# Design review: an antibody Fv against a plasmid stabilization system protein

The binder covered a pair of helices and the edge of an adjoining strand on a plasmid stabilization system protein from Idiomarinaceae. This surface mixed hydrophobic side chains with polar and charged ones. All structures and binding effects described here came from computation, not experiment.

Target sequence: MNTARTLVNYTHVSQVTLTILIRYMNQFIGEVEASAIARELVLATESKLANNPKQFPVCPELEMLGITDYRQVTYKKYKVLFRLDESKQEAHVMALMRQKQSAQQLLIDYVIKAPT

Starting Fv: VH: QVQLVQSGAEVKKPGSSVKVSCKASGGTFSNYVISWVRQAPGQGLEWMGGIIPKDGTTNYAQKFQGRVTITADESTSTAYMELSSLRSEDTAVYYCARSLRPLLPDGMDVWGKGTTVTVSS VL: QSVLTQPPSVSAAPGQKVTISCSGSSSNSGLLAVSWYQQLPGTAPKLLIYDNNKRPSGIPDRFSGSKSGTSATLGITGLQTGDEADYYCGTEFFLPDRRLVFGGGTKLTVL

Backbone model:
């Protein structure tokens, strides 16, 4: 079925966080398996966001800080932060990380300080 | 229906450079990987590198590192590949191709028709 | 140096089945996700298989793909003379940088 109604974009920061995630996992399970998990995560993200990205909640950690424009989708041990541009029917993936990683700390390190 | 339209054939002297263009029409461009693949006469496919036009992220095959530059212009939906210090071994057909999915470079489902670059003295 | 090894040629008669293999060149060169491309003489490559075993729209089901460990296989059944072409496998790597590599190609002759 050709149902790509929401275009999924990946910001530069999201690509950096994906690379960091792969390198972290490579230390424990090797390059091939780490790469396979990374690919699986990207495919799941696109599938989940394509049709109804509004179903996914605002990131709870960030919501507690008053930051309400970052939504979260989870997949297995991972979570993905994204923003919606409803006027363009686009989802902008901002970061990919392990579920136990702090969204606040990652935003401070890579997203809030990212060039505009 | 996305189409990739490439610039025309080029004849170049050794030591010069060539810049081939690849214009996307009829579909999305900016968040997909646009790859450049070459094929010398009678030879196989050789991936040179790719770009995600939205933020300019590039990756190059080690063989071409330092000689190839891939760029993109979102406003015109056009990617470019420039190969410098040309040698006769660079005589080939140069293809651009777009990946099936955002971010991931494999599964190139849309191909340009190729640009023949001939390097001769 | 090629990371992916394919036989240089294969042949079979019309109506028969043929398989084309694609192998990683070392124990650490596992195949992550394999794509297969058909290149008819004088034309650009055409995607036949992606993600190991998925067909894009418009590709008939007589083309199939599979992967086991460091080896992948393209299967073509009901061979037609129009299937005579070069066939390439490709796969991506994420480290050290995201990149794609092709196998050396397999020439299919339909006799």
């Amino acid at each position: 079925m050709n149902t790509a109604r929401t275009l999924v974009n990946y910001t530069h920061v999201s690509q950096v966080t994906l690379t960091i995630l792969i390198r972290y996992m490579n230390q424990f399970i090797g390059e091939v398996e780490a790469s396979a998990i990374a690919r699986e995560l990207v495919l799941a993200t696109e599938s989940k966001l394509a049709n109804n990205p509004k179903q996914f909640p605002v990131c709870p950690e960030l919501e507690m800080l008053g930051i309400t424009d970052y939504r979260q989708v989870t997949y297995k041990k991972y979570k993905v932060l994204f923003r919606l541009d409803e006027s363009k029917q686009e989802a902008h993936v901002m970061a990919l990380m392990r579920q136990k990683q702090s969204a606040q700390q990652l935003l401070i390190d890579y997203v809030i300080k990212a060039p505009t | 229906q996305v189409q990739l339209v490439q610039s025309g054939a080029e004849v170049k002297k050794p030591g010069s450079s060539v810049k081939v263009s690849c214009k996307a029409s009829g579909g999305t461009f900016s968040n997909y990987v646009i790859s450049w693949v070459r094929q010398a006469p009678g030879q196989g496919l050789e991936w040179m590198g790719g770009i995600i036009p939205k933020d300019g992220t590039t990756n190059y095959a080690q063989k071409f590192q330092g000689r190839v530059t891939i760029t993109a212009d979102e406003s015109t939906s056009t990617a470019y590949m420039e190969l410098s210090s040309l040698r006769s071994e660079d005589t080939a057909v140069y293809y651009c191709a777009r990946s099936l999915r955002p971010l991931l470079p494999d599964g190139m489902d849309v191909w340009g028709k190729g640009t023949t670059v001939t390097v001769s003295s | 140096q090629s990371v992916l090894t394919q036989p240089p040629s294969v042949s079979a008669a019309p109506g028969q089945k043929v398989t084309i293999s694609c192998s990683g060149s070392s124990s650490n060169s596992g195949l992550l996700a394999v794509s297969w491309y058909q290149q008819l003489p004088g034309t650009a490559p055409k995607l036949l298989i992606y993600d190991n075993n998925k067909r894009p729209s418009g590709i008939p089901d007589r083309f199939s793909g599979s992967k086991s460990g460091t080896s992948a296989t393209l299967g073509i059944t009901g061979l037609q003379t129009g299937d005579e072409a070069d066939y390439y496998c490709g796969t991506e790597f994420f480290l050290p940088d995201r990149r794609l590599v092709f196998g050396g190609g397999t020439k299919l002759t339909v006799l």

Numbering runs sequentially along each chain rather than following an antibody scheme. Binder residues are marked VH or VL, and unmarked residues belong to the target.

At the start, the VH CDR3 loop lay across target Y10, V42 and L43, while the VL loops met the helices around I22 and S35. VH D106, VL D51 and VL E92 formed salt bridges with target R39.

## 1. VH R101->H and VL F94->L

VH R101 rested on target L43, close to the like charge of R39. VL F94 touched I22, S35, A38 and R39.

Predicted binding was stronger, and this design became the running best. VH H101 kept the L43 contact and VL L94 kept I22 and S35, although VH D106 lost its salt bridge. A mostly neutral histidine probably eased repulsion from R39, but neither edit was tested alone.

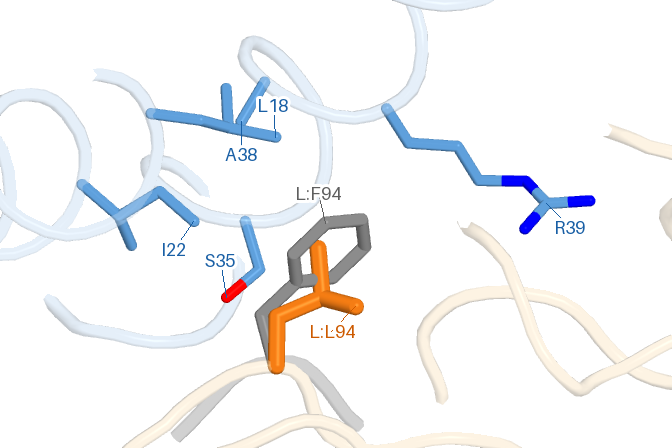
VL F94->L beside target I22, S35, A38 and R39, with the old side chain gray, the new one orange and target residues blue. In every panel, a dashed line is a polar contact in that particular model; the text goes by what most predictions agree on, which may be fewer bonds.

## 2. VH N31->T, VH L104->W and VL R98->D

VH N31 hydrogen-bonded to target N9, VH L104 lay against R39 and V42, and VL R98 hydrogen-bonded to Q15.

The calculation strongly disfavored this design, and the running best stood. No reliable binding geometry emerged, so new contacts could not be assessed. Tryptophan may have crowded the helix, though the shorter threonine or the charge reversal could also have been responsible.

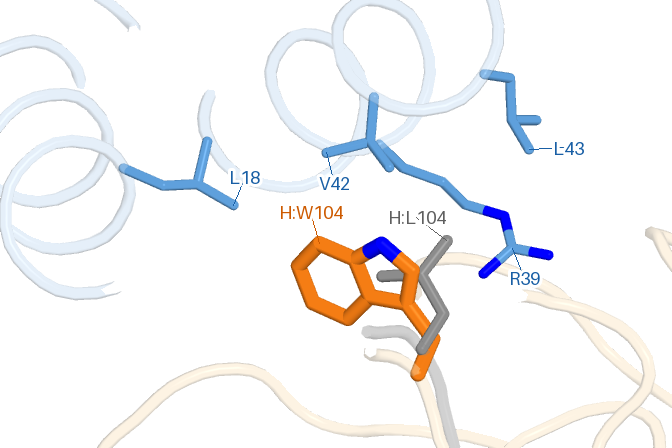
VH L104->W, laid onto the earlier design's pose, near target L18, R39, V42 and L43.

## 3. VH N31->F and VL L31->G

VH N31 held its hydrogen bond to target N9, while VL L31 only grazed V32.

Predicted affinity fell, so both edits were dropped. VH F31 still touched N9 but could not hydrogen-bond, VL G31 made no lasting contact, and VH L103 lost V42. The polar strand edge may have suited an amide better than a ring.

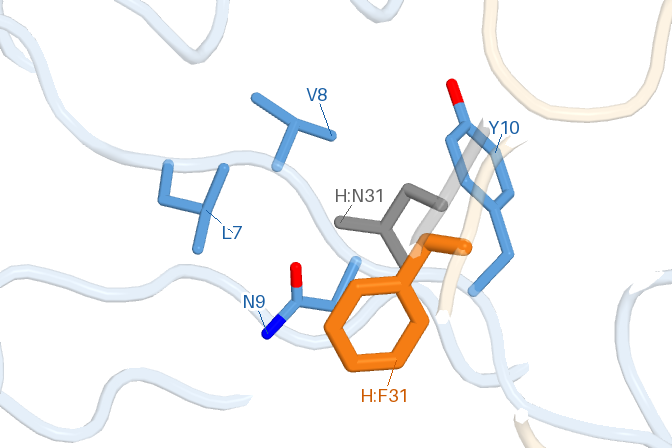
VH N31->F beside target L7, V8, N9 and Y10.

## 4. VH P102->A, VL L31->Y and VL R98->N

VH P102 sat against target Y10 and E46. VL L31 brushed V32, and VL R98 bonded to Q15.

Together the edits were predicted to diminish binding, and none was kept. VH A102 retained only Y10, and neither new VL residue engaged the target steadily. Hydrogen bonds from VH N31 to N9 and VH D55 to Q15 also disappeared. These losses apparently outweighed gains that included a restored VH D106 salt bridge.

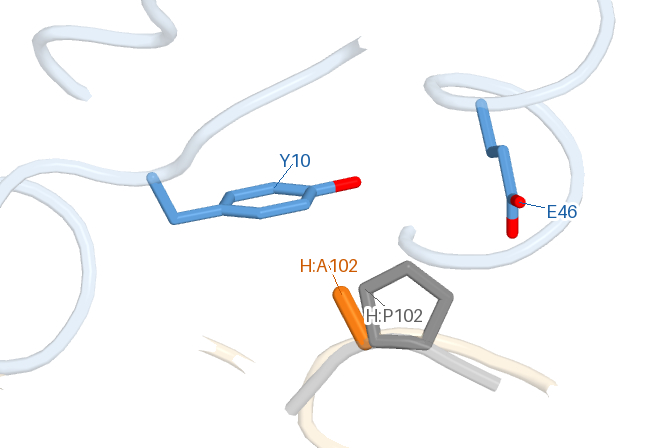
VH P102->A with target Y10 and E46.

## 5. VH L103->I, VL G30->I and VL L94->H

VH L103 nestled among target Y10, Q15 and V42. VL G30 skimmed V32, and VL L94 touched I22 and S35.

Predicted binding was weaker, leaving the running best unchanged. The binder shifted: VL I30 reached R39, but VH I103 and VL H94 had no stable contacts. Isoleucine branches closer to the backbone than leucine and may have fitted poorly, although the shift obscured each edit's part.

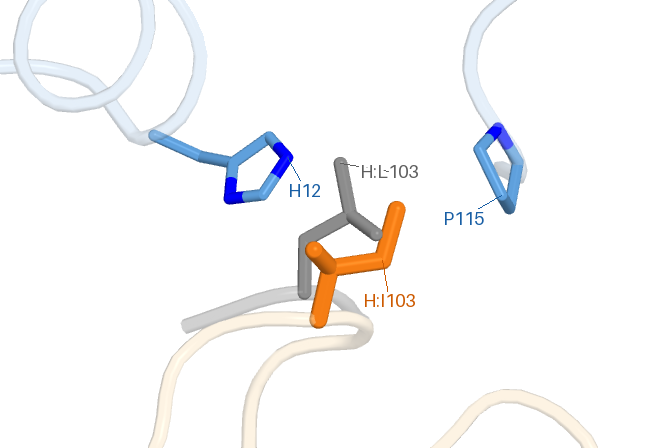
VH L103->I, with the old binder laid onto the new pose, and target H12 and P115.

## 6. VL G30->F and VL L32->V

VL G30 lay at the fringe of target V32, and VL L32 covered S35 and A36.

This pair was predicted to be severely damaging and was discarded. VL F30 gained firmer contact with V32, while the shorter VL V32 lost A36. So small a change in contacts did not explain the size of the effect. Replacing a flexible glycine might have strained the loop.

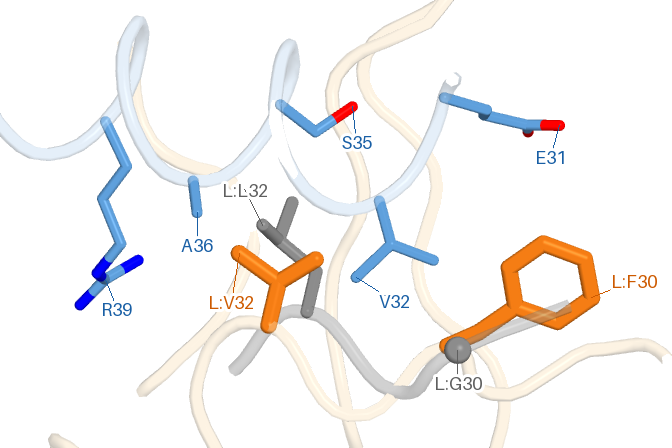
VL L32->V and VL G30->F near target V32, S35, A36 and R39.

## 7. VH T57->D and VL A33->Q

VH T57 made glancing contact with target H12 and Q15, and VL A33 sat against R39.

The calculation disfavored the pair, and the running best stayed. VL Q33 still met R39, but VH D57 found no steady partner, and the VH N31 and VH D55 hydrogen bonds to N9 and Q15 were lost. An extra negative charge near VH D55 may have unsettled that loop.

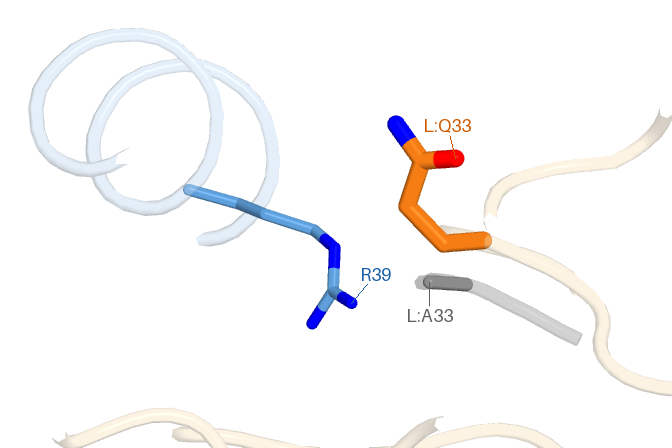
VL A33->Q next to target R39.

## 8. VH P102->R and VH P105->L

VH P102 touched target Y10 and E46, whereas VH P105 had no consistent target contact.

Predicted affinity rose, and both edits entered the running best. VH R102 kept the same partners, and VH L105 remained out of contact. Elsewhere, VH D106 regained its salt bridge to R39 as VL E92 lost its own, and VL P96 made a backbone hydrogen bond to R23. Removing the prolines may have let the loop settle differently. Arginine's charge could also have suited E46, though no salt bridge appeared there.

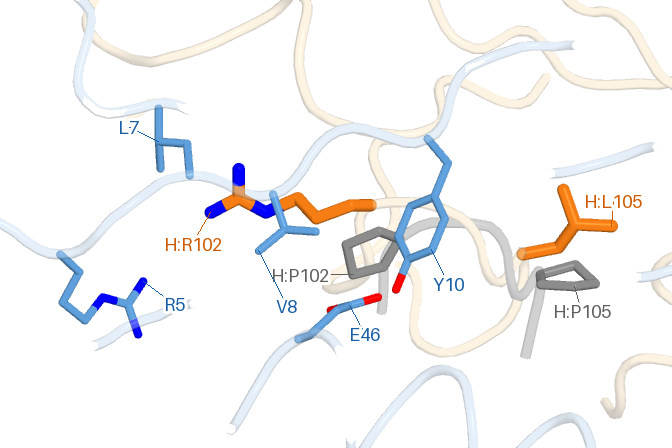
VH P102->R and VH P105->L near target V8, Y10 and E46.

## 9. VH D55->N, VL G30->S and VL L95->F

VH D55 hydrogen-bonded to the backbone of target H12. VL G30 grazed V32, and VL L95 lay along I22, N26 and E31.

Predicted binding was much weaker, and the edits were set aside. VH N55 bonded to the Y10 backbone instead, VL S30 stayed marginal, and VL F95 lost I22. VH K54 also lost its salt bridge to E90, and VH R102 left Y10 and E46. Disruption along the strand edge was a plausible cause, but no single edit could be blamed.

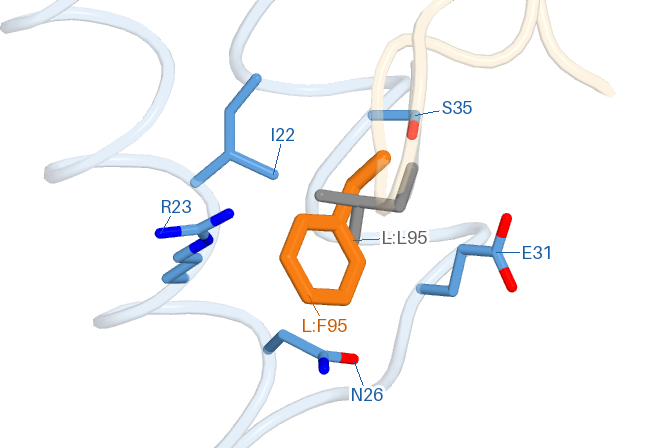
VL L95->F near target I22, N26 and E31.

## 10. VH R102->I and VH L103->V

VH R102 contacted target Y10 and E46, and VH L103 met Y10, Q15 and V42.

These edits were predicted to diminish binding and were not carried forward. Both new residues kept the old partners, and VH I102 added V8, so the contacts offered little explanation. Valine may have filled the space less fully, or adjacent beta-branched residues may have constrained the loop.

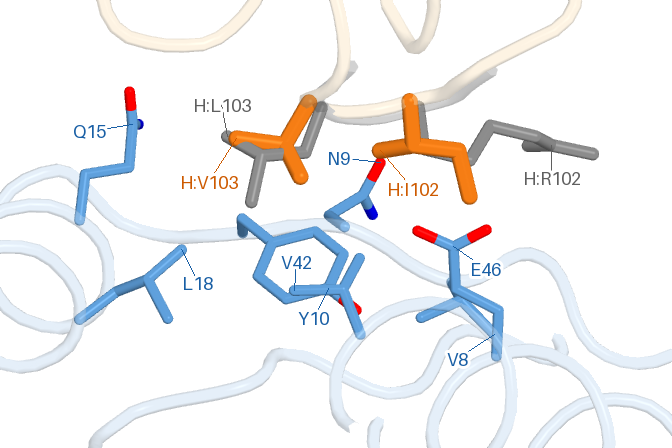
VH L103->V and VH R102->I among target V8, Y10, Q15, V42 and E46.

## 11. VL S29->P and VL L32->F

VL S29 lightly brushed target V32, while VL L32 spanned S35, A36 and R39.

The pair was predicted to be tolerated, with about the same binding, and the running best was retained. VL P29 made no steady contact, and VL F32 covered the same residues as leucine. This stretch of helix seemed to have room for a larger hydrophobic side chain.

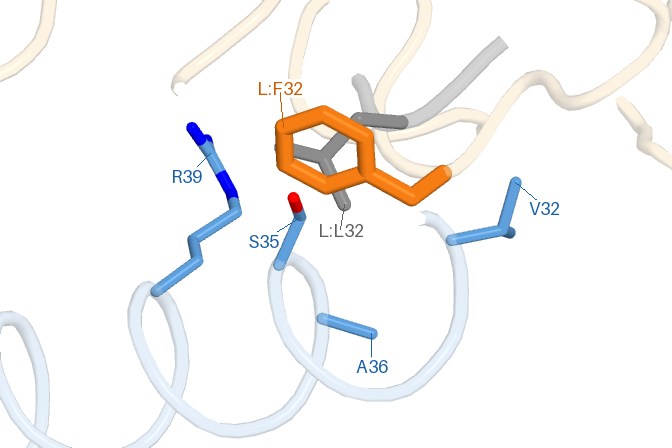
VL L32->F beside target S35, A36 and R39.

## 12. VH R102->S, VH L103->Y and VL L94->R

VH R102 lay against target Y10 and E46, VH L103 against Y10, Q15 and V42, and VL L94 against I22 and S35.

The combination was predicted to boost binding and became the running best. VH S102 hydrogen-bonded to the V8 backbone, and VH Y103 traded V42 for L18. VL R94 lay against E31 and V32, while VL L95 left I22, N26 and E31. New hydrogen bonds joined VH N31 to E90 and VH H101 to E46. A small hydroxyl at the strand, a larger ring beside it and a positive charge near E31 could each have helped.

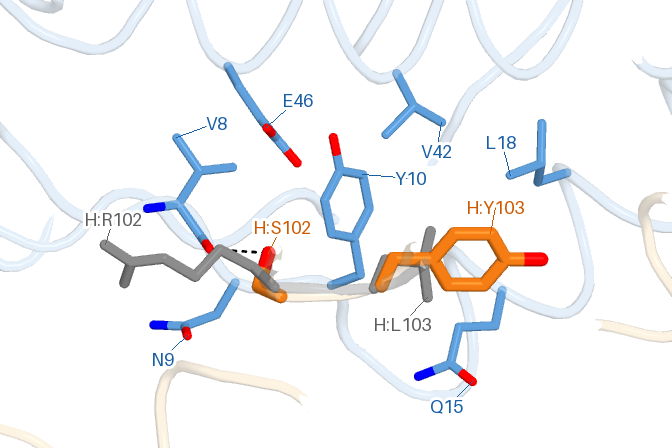
VH L103->Y and VH R102->S among target V8, Y10, Q15 and L18.

## 13. VH D55->Y and VL R94->F

VH D55 hydrogen-bonded to target Q15 and the H12 backbone. VL R94 touched E31 and V32.

Predicted affinity fell, and neither edit was adopted. VH Y55 spread over N9, Y10 and T11 and bonded to H92, while VL F94 turned to I22 and S35. The added packing apparently did not repay the loss of aspartate's hydrogen bonds and those to E90 and E46.

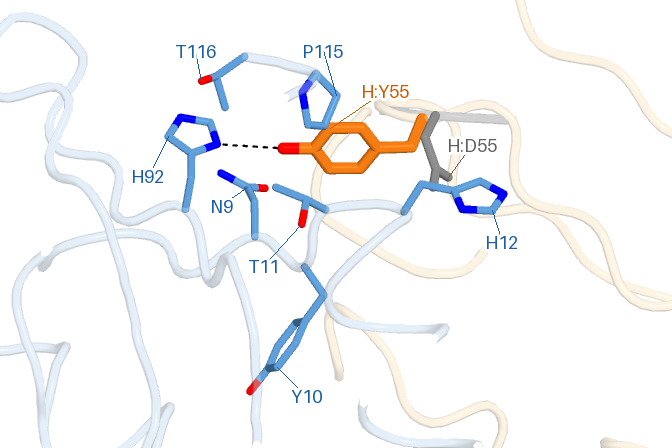
VH D55->Y near target N9, Y10, T11, H12 and H92.

## 14. VH K54->S and VL R94->N

VH K54 rested on target N9 and formed a salt bridge with E90. VL R94 lay beside E31 and V32.

Predicted binding dropped sharply, so the running best held. VH S54 made no stable contact, although VL N94 hydrogen-bonded to E31. Each edit removed a positive charge near a target glutamate, and the lost salt bridge was a likely contributor.

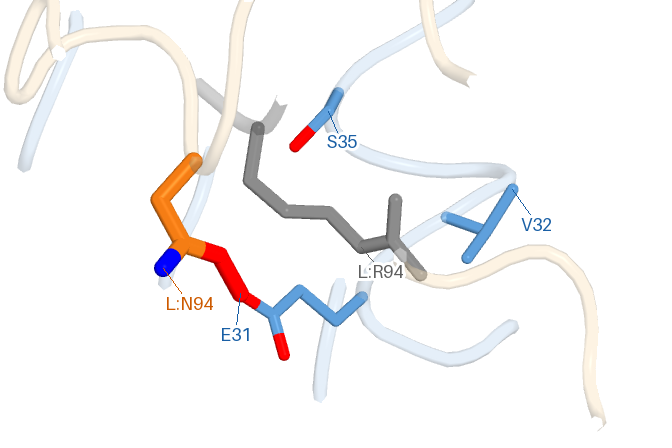
VL R94->N beside target E31, V32 and S35.

## 15. VH S102->R and VL R94->F

VH S102 bonded to the backbone of target V8, and VL R94 contacted E31 and V32.

The calculation disfavored this design, and the running best remained. VH R102 touched V8 and Y10 without serine's hydrogen bond, and VL F94 again moved to I22 and S35. As in design 13, which shared VL F94, the VH N31 bond to E90 and the VH D55 bond to Q15 vanished. That hinted at a role for the VL edit without isolating it.

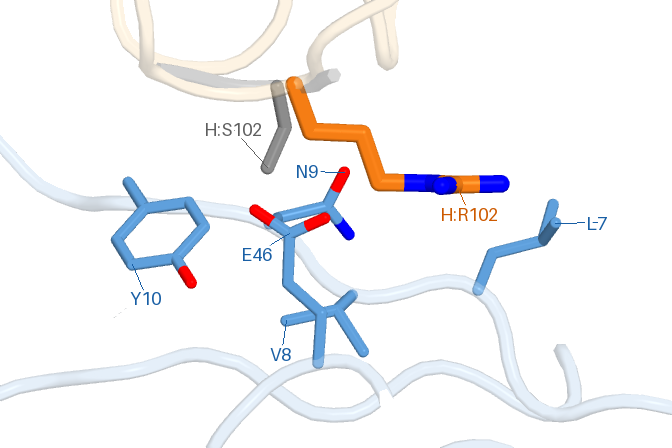
VH S102->R near target L7, V8, Y10 and E46.

## The final design and the target's preferences

Design 12 was the overall best, with a confidently modelled interface and far stronger predicted binding than the start. Its net edits were VH R101->H, VH P102->S, VH L103->Y, VH P105->L and VL F94->R.

Final Fv: VH: QVQLVQSGAEVKKPGSSVKVSCKASGGTFSNYVISWVRQAPGQGLEWMGGIIPKDGTTNYAQKFQGRVTITADESTSTAYMELSSLRSEDTAVYYCARSLHSYLLDGMDVWGKGTTVTVSS VL: QSVLTQPPSVSAAPGQKVTISCSGSSSNSGLLAVSWYQQLPGTAPKLLIYDNNKRPSGIPDRFSGSKSGTSATLGITGLQTGDEADYYCGTEFRLPDRRLVFGGGTKLTVL

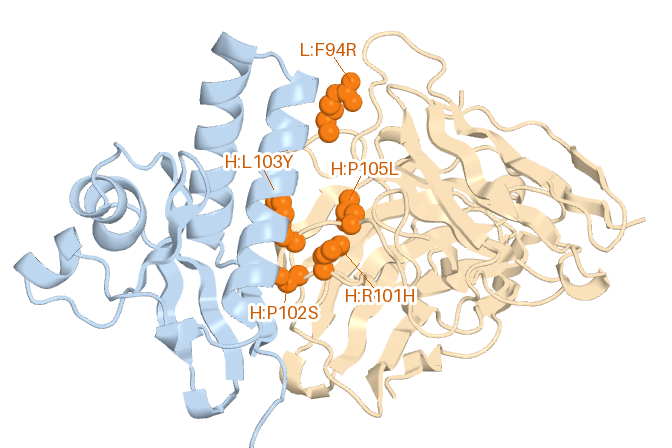
The whole final complex, with the target pale blue, the binder pale orange and side chains that differ from the start as orange spheres.

Because edits always came in groups, these preferences are inferences. Along the target's strand edge and first helix, the predictions favored polar partners: VH N31 for N9 and E90, a positive VH K54 for E90, VH D55 for H12 and Q15, and a small hydroxyl at VH 102 for the V8 backbone. In the center they favored an aromatic VH Y103 against Y10 and L18, with an aliphatic VH L104 over V42 and L43.

Around target R39, the favored arrangement had acidic VH D106 and VL D51, a small VL A33, and histidine rather than arginine at VH 101, where it could bond to E46. Further along, it had leucine or phenylalanine at VL 32 over S35 and A36, and arginine at VL 94 near E31.

The predictions argued against designs that replaced VH N31, VH K54 or VH D55, put beta-branched residues at VH 103 or tryptophan at VH 104, or gave up glycine at VL 30. Extra packing was generally not predicted to make up for lost hydrogen bonds and salt bridges.